# Mutating a nanobody against E. coli inorganic triphosphatase

The target was the CYTH domain of inorganic triphosphatase from Escherichia coli.

Target sequence: AQEIELKFIVNHSAVEALRDHLNTLGGEHHDPVQLLNIYYETPDNWLRGHDMGLRIRGENGRYEMTMKVAGRVTGGLHQRPEYNVALSEPTLDLAQLPTEVWPNGELPADLASRVQPLFSTDFYREKWLVAVDGSQIEIALDQGEVKAGEFAEPICELELELLSGDTRAVLKLANQLVSQTGLRQGSLSKAARGYHLAQGN

Starting nanobody, with residues numbered sequentially along each chain: ELQLVESGGGLVQAGGSLTVSCAASGFTSFGGIMGWSRQAPGKERELVAAIDSGGDTDYADTVKGRFTISRDNAKNTLYLQMNSLKPEDTAMYYCAKESDEDWDWKIYWGQGTQVTVSG

Predicted structure:
């Protein structure tokens, strides 16, 4: 099955009208939930240089550290491991990661002192699950901000994801929303925006 | 801004040798798997060879023993040495790099370089 997701940028002035319209679609509605993501790096880009990524995600008082590691070739098998560790607070604990994540088989002695927040995304996600011509579509409205040091930019985005059914239903819904609320299509992920902001872009 | 640029393709006689190379630029990562795939006219794209940052490799059975993949991590450059070339090796050869740029894992592809084996 093909995953279909469309992303739109929402003008802040259009948010209430958009929410009102979404509420008329007759679907299951979920109140906003805060999502916090803190992305980490060293000043010399040590993690990125090894194709590694480190993040803490927070939702409803629960936190999860994720370490992504470089892809590996083992006996013809291509592997791309991702390690998740539950945390009681939004504070890194690199010692909980298995030693196999590290390039030389052990946590570098000074890494924990060099790793620092690079950027964060902090937003509320409000969701609707709607049916369109027999297809199930998840709509997410995200509002918040991306922060990197002293810099910040707003998050105001709408995502449509086909959960089941026909891609034509997603396109039909998207066209209706664009024509009535003035959405414009977006392409960058929140993480991509964070990395760009952290580089002064 | 992220780019993979292949070079070194051309016309070569059966039994001959050729090296193709791929320069990666704009990537922040050195650690992802890189590889070569090829596509002959009317055929599906197939993996030819792959290499990780530690030097571990994988080869398609049809090229094993004849082709050698290598990488220069400092120059972010990938090579494919092709020996004992056969007419069925004729294809467009594409460089690929796996990378989790911007917290979004995907495979990046070059535009390809043509290798034609005659005779």
């Amino acid at each position: 099955a093909q995953e279909i997701e469309l992303k739109f940028i929402v003008n802040h002035s259009a948010v209430e009208a958009l929410r009102d319209h979404l509420n008329t679609l007759g679907g299951e509605h979920h109140d906003p939930v805060q999502l916090l993501n803190i992305y980490y790096e060293t000043p010399d880009n040590w993690l990125r240089g090894h194709d590694m990524g480190l993040r803490i995600r927070g939702e409803n008082g629960r936190y999860e550290m994720t370490m992504k590691v470089a892809g590996r070739v083992t006996g013809g098998l291509h592997q791309r491991p991702e390690y998740n560790v539950a945390l009681s607070e939004p504070t890194l604990d690199l010692a909980q990661l298995p030693t196999e994540v590290w390039p030389n088989g052990e946590l570098p002695a000074d890494l924990a002192s060099r790793v620092q927040p690079l950027f964060s995304t902090d937003f509320y996600r409000e969701k609707w699950l709607v049916a369109v011509d027999g297809s199930q579509i998840e709509i997410a409205l995200d509002q918040g901000e991306v922060k990197a040091g002293e810099f910040a930019e707003p998050i105001c985005e709408l995502e449509l994801e086909l959960l089941s059914g026909d891609t034509r239903a997603v396109l039909k819904l998207a066209n209706q929303l664009v024509s009535q609320t003035g959405l414009r299509q977006g392409s960058l992920s929140k993480a991509a925006r964070g990395y760009h902001l952290a580089q002064g872009n | 801004e992220l780019q993979l640029v292949e070079s070194g393709g051309g016309l070569v006689q059966a039994g001959g040798s050729l090296t193709v190379s791929c320069a990666a630029s704009g990537f922040t990562s050195f650690g992802g798997i890189m590889g070569w795939s090829r596509q002959a006219p009317g055929k599906e794209r197939e993996l030819v060879a792959a290499i990780d940052s530690g030097g571990d490799t994988d080869y398609a059975d049809t090229v094993k023993g004849r082709f050698t993949i290598s990488r220069d991590n400092a120059k972010n450059t990938l090579y494919l040495q092709m020996n004992s070339l056969k007419p069925e090796d004729t294809a467009m050869y594409y460089c690929a790099k796996e990378s989790d740029e911007d917290w979004d894992w995907k495979i990046y592809w070059g535009q390809g370089t043509q290798v034609t084996v005659s005779g």

Every structure and outcome here reflects a computed view of the interface, not a laboratory measurement.

## CDR2 beside the target's His78

The first candidate, D58M, was expected to weaken the complex, though with some doubt. The binder's Asp58, in CDR2, had rested against the target's Gly76 and hydrogen bonded to its His78. Methionine kept the glycine contact and reached the target's Val73, but gave up the hydrogen bond, and contacts in CDR1 shifted too. The added nonpolar contact may not have repaid the loss of a polar partner. The starting design remained the current lead.

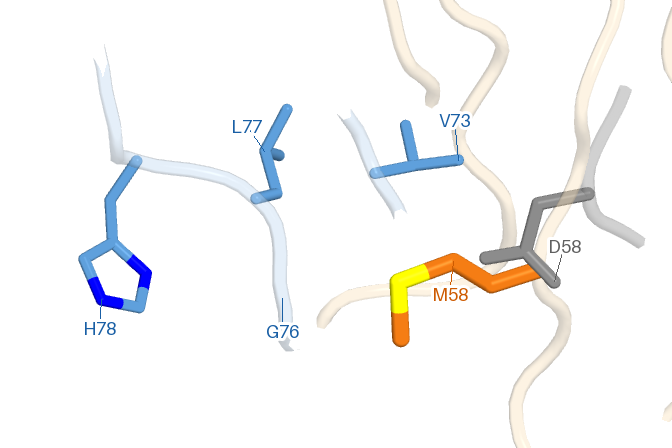
D58M is shown with the old side chain in gray, the new one in orange, and the target's Val73, Gly76, Leu77 and His78 in blue. Each close-up shows one of several predicted models, with close polar atoms joined by dashes; the discussion ignores those that don't recur across predictions.

## The CDR3 pocket and the CDR1 edge

W103Y left the binder's predicted hold on the target far looser than the current lead's. In CDR3, Trp103 had nestled among the target's Tyr39, Gly53, Leu54, Arg55, Thr66 and Lys68, with its backbone hydrogen bonded to that lysine. The tyrosine variant could not be placed reliably, so its contacts were unknown. A smaller, more polar ring plausibly filled this pocket less well.

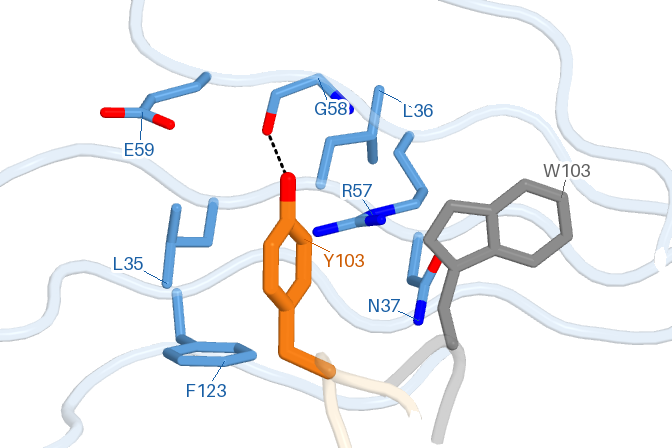
W103Y is shown with the old binder laid onto the new pose, near the target's Leu35, Asn37, Arg57, Glu59 and Phe123.

When G31T was introduced, the computed verdict was a large impairment. The binder's Gly31, in CDR1, had only grazed the target's Gly49, His50 and Asp51, yet with threonine no dependable arrangement of the complex emerged. Glycine fits tight spaces and allows backbone angles that a branched residue resists, so it can matter even where it touches little.

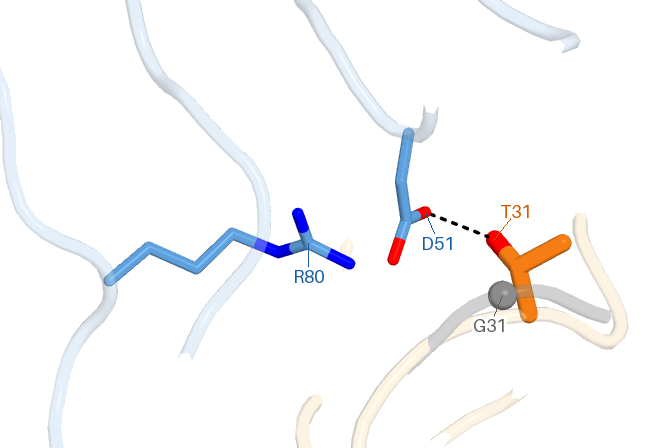
G31T is shown near the target's Asp51 and Arg80, with the old binder superimposed on the new pose.

The I33V variant was predicted to be a roughly equivalent binder and was not kept. Ile33 in CDR1 had lain against the target's Gly71, Arg72, Val73 and His78, and the shorter valine retained all but the histidine. The binder's Leu47 picked up that contact, while its Asp52 and Asp56 formed salt bridges to the target's Arg72. These gains may have offset the shorter reach and some losses elsewhere in CDR1.

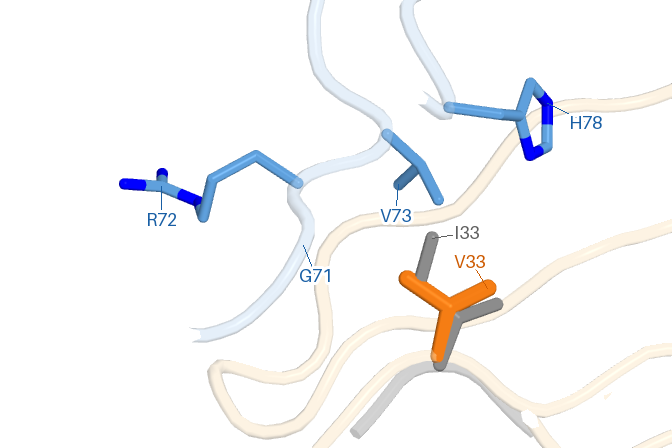
I33V is shown beside the target's Gly71, Arg72, Val73 and His78.

With G31T and E101F together, predicted binding fell far below that of the current lead. The binder's Gly31 had sat lightly against the target, and its Glu101, in CDR3, had just brushed the target's Arg48. Neither replacement could be located with confidence. Since G31T alone had already caused a large drop, this candidate said little about phenylalanine.

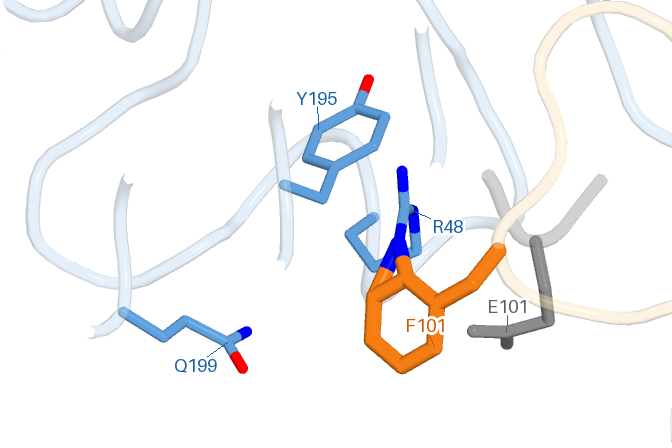
E101F is shown with the target's Arg48, Tyr195 and Gln199.

## The loops around the target's Asp51 and Tyr195

Owing to D56G and D100L, the modelled complex strengthened. In CDR2, replacing Asp56 with glycine reduced packing against the target's Val73 to a faint touch. In CDR3, Asp100 had formed salt bridges with the target's Lys68 and Arg80. Leucine instead fitted against the target's Asp51, Met52 and Lys68, keeping a backbone hydrogen bond to Asp51, and the binder's Lys97 gained a salt bridge to that same aspartate.

Removing a negative charge beside the target's Asp51 may have relieved repulsion while burying nonpolar surface, a trade that can outweigh lost salt bridges. Neither mutation was tested alone, however, so the credit belonged to the pair. Both were carried forward in the current lead.

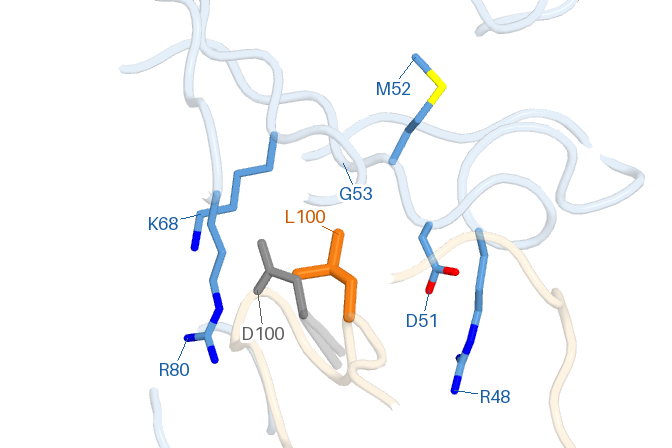
D100L is shown among the target's Arg48, Asp51, Met52, Gly53, Lys68 and Arg80.

D102F with K106Y, both in CDR3, was expected to leave the complex about as strong as before. The binder's Asp102 had leaned on the target's Ala192 and Tyr195, whereas phenylalanine met its Tyr39, Leu118, Phe119 and Tyr195. The binder's Lys106 had lacked a steady partner, and tyrosine only skimmed the target's Ala192. The broader aromatic contact brought no net benefit, perhaps because the binder's Lys97 lost its salt bridge. The pair was set aside.

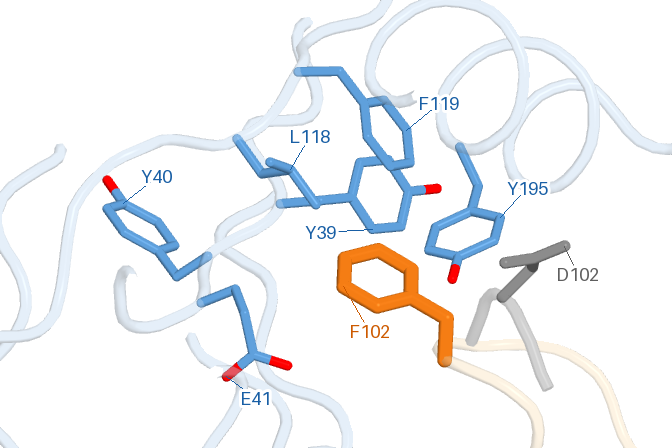
D102F is shown with the old binder laid onto the new pose, beside the target's Tyr39, Leu118, Phe119 and Tyr195.

S29L and I33H, both in CDR1, left the predicted hold much as it was. The binder's Ser29 had hydrogen bonded to the target's Gly49 backbone and to its Asp51, while leucine simply rested on the target's Gly49 and His50. Position 33 made the opposite trade, exchanging packing along the target's Gly71 to Val73 for hydrogen bonds to the backbone of its Ala70 and Gly71. The effects may have cancelled or each been small, and neither mutation was retained.

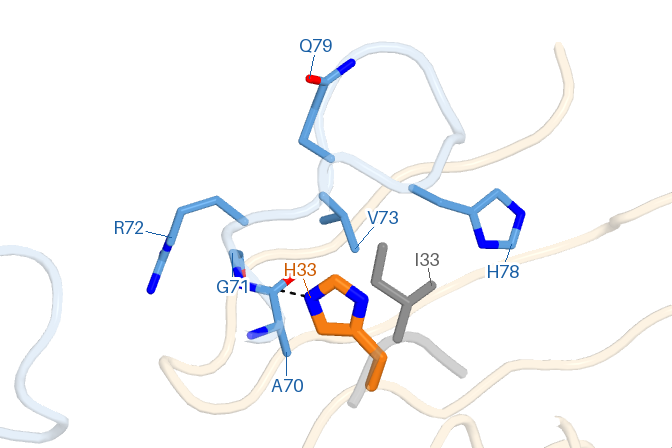
I33H is shown with the target's Ala70, Gly71, Arg72, Val73 and His78.

When S29K was introduced, the verdict for predicted binding was no real change. Lysine stayed against the target's Gly49 but lost the serine's hydrogen bonds, and it formed no salt bridge with the target's nearby Asp51. Those serine bonds therefore seemed dispensable. The current lead stood.

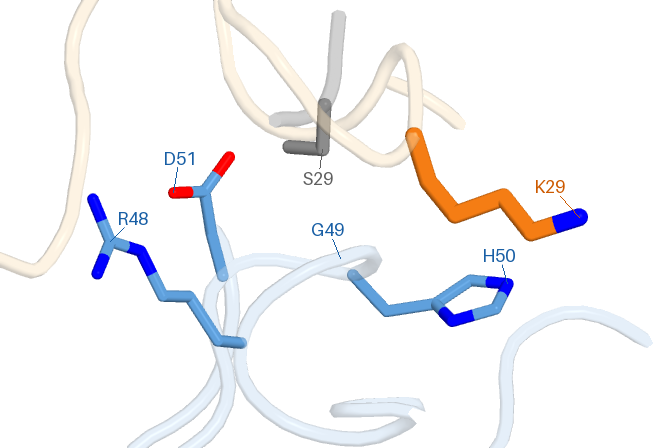
S29K is shown beside the target's Arg48, Gly49, His50 and Asp51.

The candidate carrying G32N and D104S was modelled as an equivalent binder and went no further. Gly32 in CDR1 had bonded to the target's Asp51 through its backbone. Asparagine also hydrogen bonded to that residue and packed against it, but the binder's neighbouring Ile33 lost some contacts. In CDR3, Asp104 had scarcely reached the target's Ser189, and serine found no lasting partner. Contacts appeared to be redistributed with little net effect.

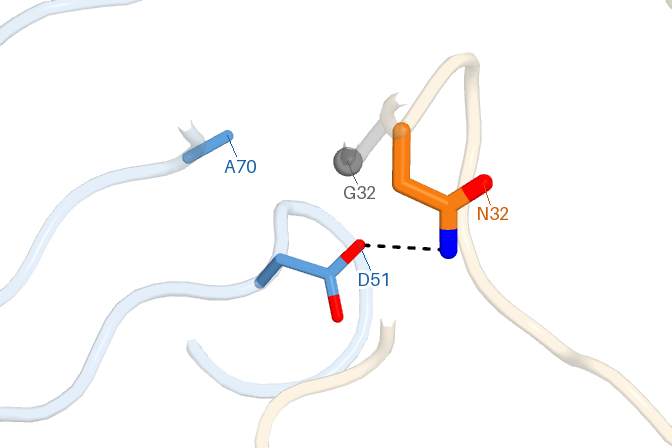
G32N is shown with the target's Asp51 and Ala70.

## CDR3 facing the target's Arg48

With E101F alone, predicted binding went up slightly, and this candidate became the current lead. Both the binder's Glu101 and the phenylalanine replacing it made only glancing contact with the target's Arg48. Nothing else changed at the interface, so the contacts did not explain the gain.

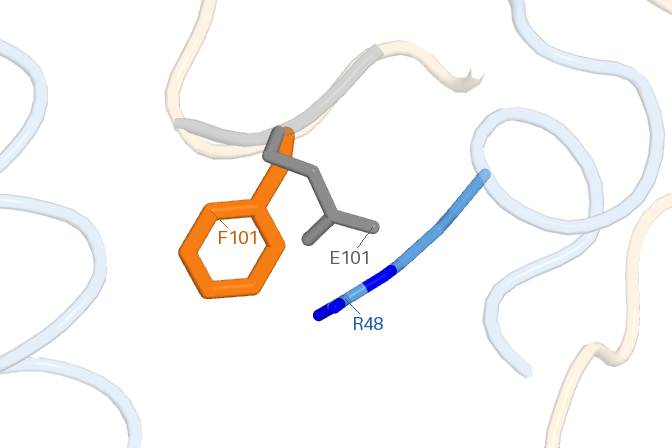
E101F is shown next to the target's Arg48.

Owing to F101I, the computed complex strengthened, and isoleucine was carried forward in the current lead. Like phenylalanine, it hardly met the target's Arg48, so again the contacts offered no explanation. A side chain branched close to the backbone might have steadied CDR3 between the binder's Leu100 and Trp103, but that was only conjecture.

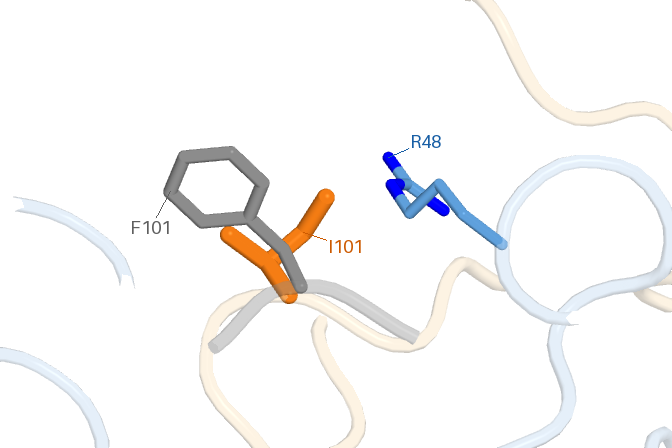
F101I is shown next to the target's Arg48.

S99T with I101E was expected to leave the complex essentially unchanged. At binder position 99, serine and threonine alike lay at the fringe of the target's Asp51, while the restored Glu101 now formed a salt bridge with the target's Arg48. Because moving away from glutamate had helped earlier, this tie cautioned against assuming that position 101 had to be nonpolar. Threonine may have compensated, but it was not tested alone. The current lead kept Ser99 and Ile101.

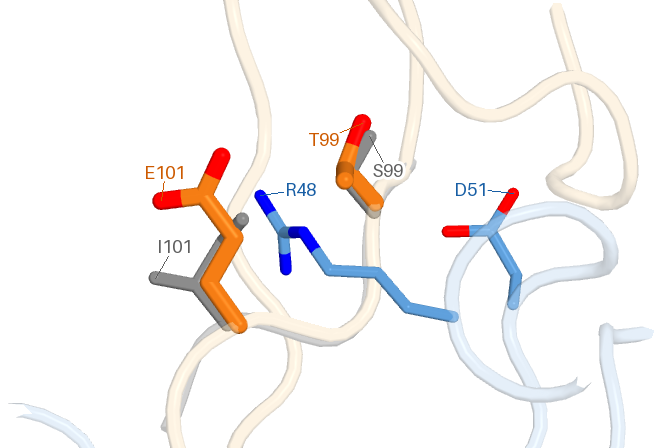
I101E and S99T are shown with the target's Arg48 and Asp51.

## The tryptophans of CDR3

W105D left the predicted hold looser than the current lead's. The binder's Trp105 had spread across the target's Asp51, Val69, Ala70 and Arg80. Aspartate reached only the arginine, forming a salt bridge, and the binder's Ser29 and Gly31 lost hydrogen bonds to the target's Asp51. The charge pair apparently could not replace a broad ring, and an acid near that aspartate may also have been unwelcome.

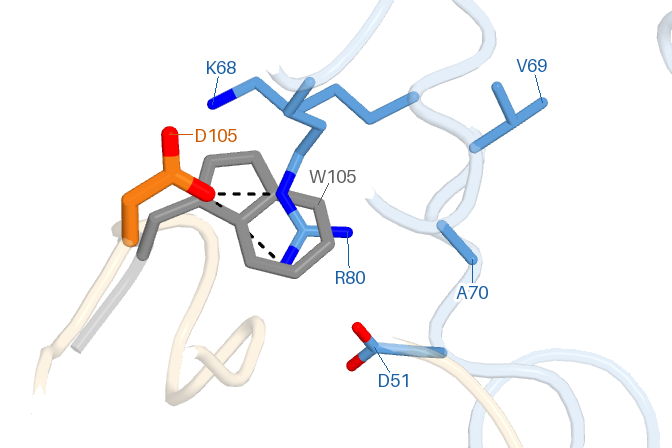
W105D is shown among the target's Asp51, Lys68, Val69, Ala70 and Arg80.

When A50Y and W103Y were introduced together, the computed verdict was impairment. Ala50 in CDR2 had barely reached the target's Val73 and His78, whereas tyrosine pressed against both and bonded to the backbone of its Gly76. The binder's Tyr103 sat in the tryptophan's pocket and hydrogen bonded to the target's Thr66 backbone, but lost packing against that residue and the target's Ala191. The earlier W103Y result made it the likelier cause, although the effect of A50Y alone remained unknown. Neither was kept.

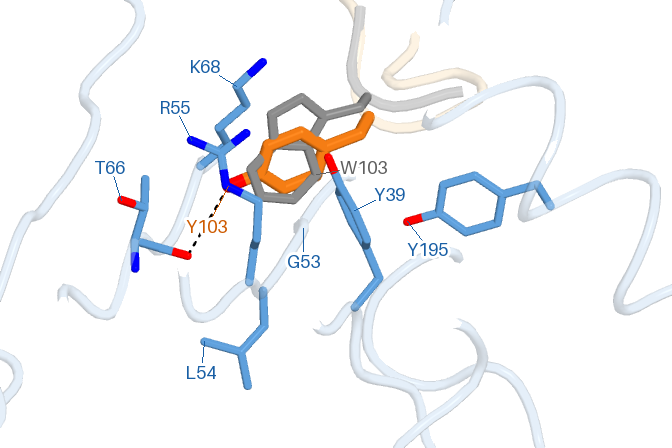
W103Y is shown among the target's Tyr39, Gly53, Leu54, Arg55, Thr66 and Lys68.

## The glycines of CDR1 and CDR2

The G31T variant of the current lead was predicted to be an impaired binder. In this background, the binder's Gly31 had hydrogen bonded through its backbone to the target's Asp51. Threonine also bonded to that aspartate and touched the target's His50. However, the binder's Phe30 and Gly32 lost their backbone bonds to the target's Gly49 and Asp51, respectively. This suggested that threonine displaced the loop, at a cost that new bonds from the binder's Thr28 and Ser29 did not recover.

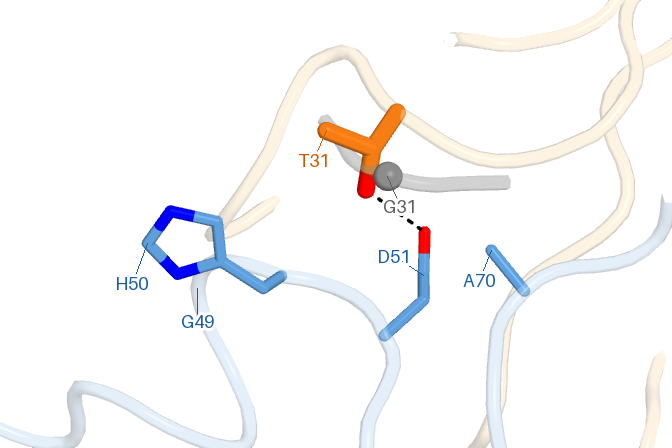
G31T is shown beside the target's Gly49, His50, Asp51 and Ala70.

With G56S on the binder, predicted binding stayed flat. Serine restored the packing against the target's Val73 that glycine had largely lacked, and the binder's Asp58 regained its hydrogen bond to the target's His78. This part of CDR2 seemed to accept either small, neutral residue, and the current lead kept glycine.

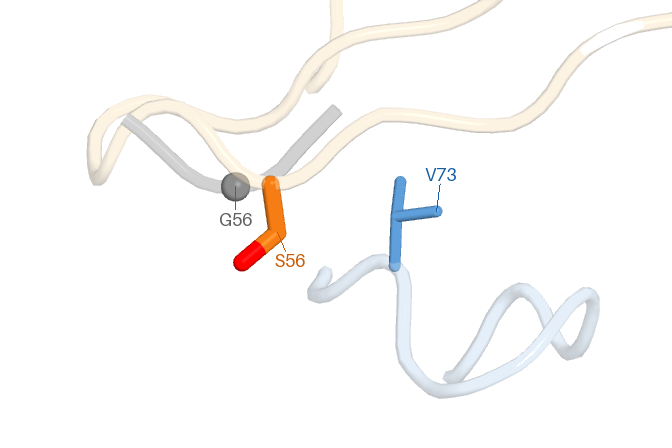
G56S is shown next to the target's Val73.

Owing to G31T and G56S together, the modelled complex weakened. The binder's Ser56 again lay against the target's Val73 and its Thr31 bonded to the target's Asp51, while the backbone bonds from the binder's Phe30 and Gly32 again disappeared. On this same lead, G56S alone had been neutral and G31T alone harmful, which pointed to the threonine.

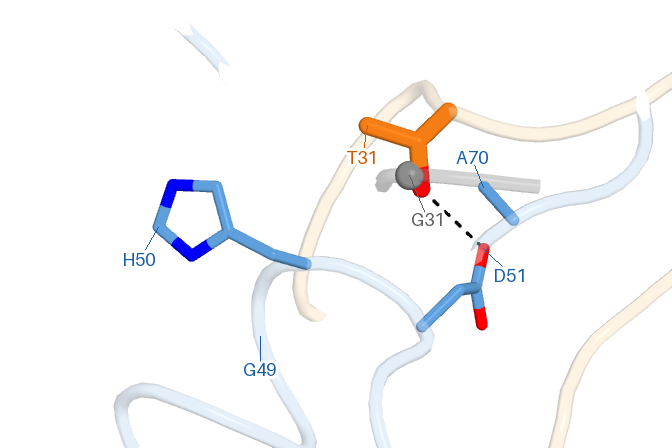
G31T is shown with the target's Gly49, His50, Asp51 and Ala70.

## The whole interface

The best design overall was the candidate produced by F101I, which differed from the start by D56G, D100L and E101I. It was predicted to bind far better than the starting nanobody, and its interface was modelled with confidence.

Final sequence: ELQLVESGGGLVQAGGSLTVSCAASGFTSFGGIMGWSRQAPGKERELVAAIDSGGGTDYADTVKGRFTISRDNAKNTLYLQMNSLKPEDTAMYYCAKESLIDWDWKIYWGQGTQVTVSG

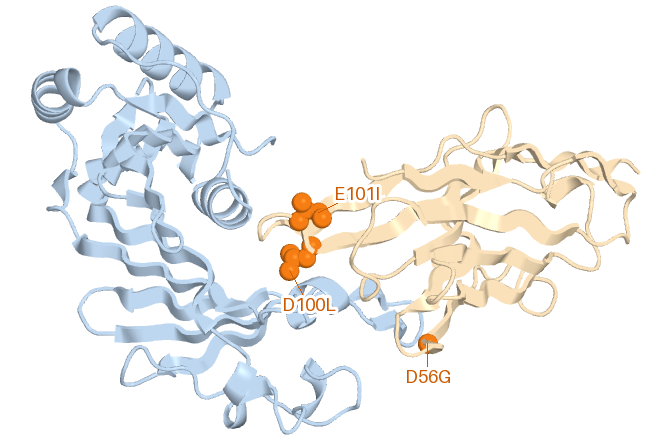
The whole final complex is shown with the target in pale blue, the binder in pale orange, and the side chains that differ from the start as orange spheres.

The predictions favored a binder anchored by large, nonpolar side chains in CDR3. Its Trp103 filled the pocket bounded by the target's Tyr39, Arg55 and Lys68, and its Trp105 covered the target's Val69, Ala70 and Arg80. Leucine was favored at binder position 100, at least when paired with glycine at 56, where serine served about as well. Isoleucine was the best single change at 101, for reasons the contacts did not reveal.

They also favored surrounding the target's Asp51 with complementary partners: a positive charge from the binder's Lys97 and backbone hydrogen bonds from its Gly31, Gly32 and Leu100. Glycine appeared important at binder position 31, whereas 29, 32 and 33 tolerated the alternatives tried, and aspartate was probably preferable to methionine at 58. The changes to avoid, on these predictions, were threonine at 31, tyrosine at 103 and aspartate at 105, even where they offered a new hydrogen bond or salt bridge.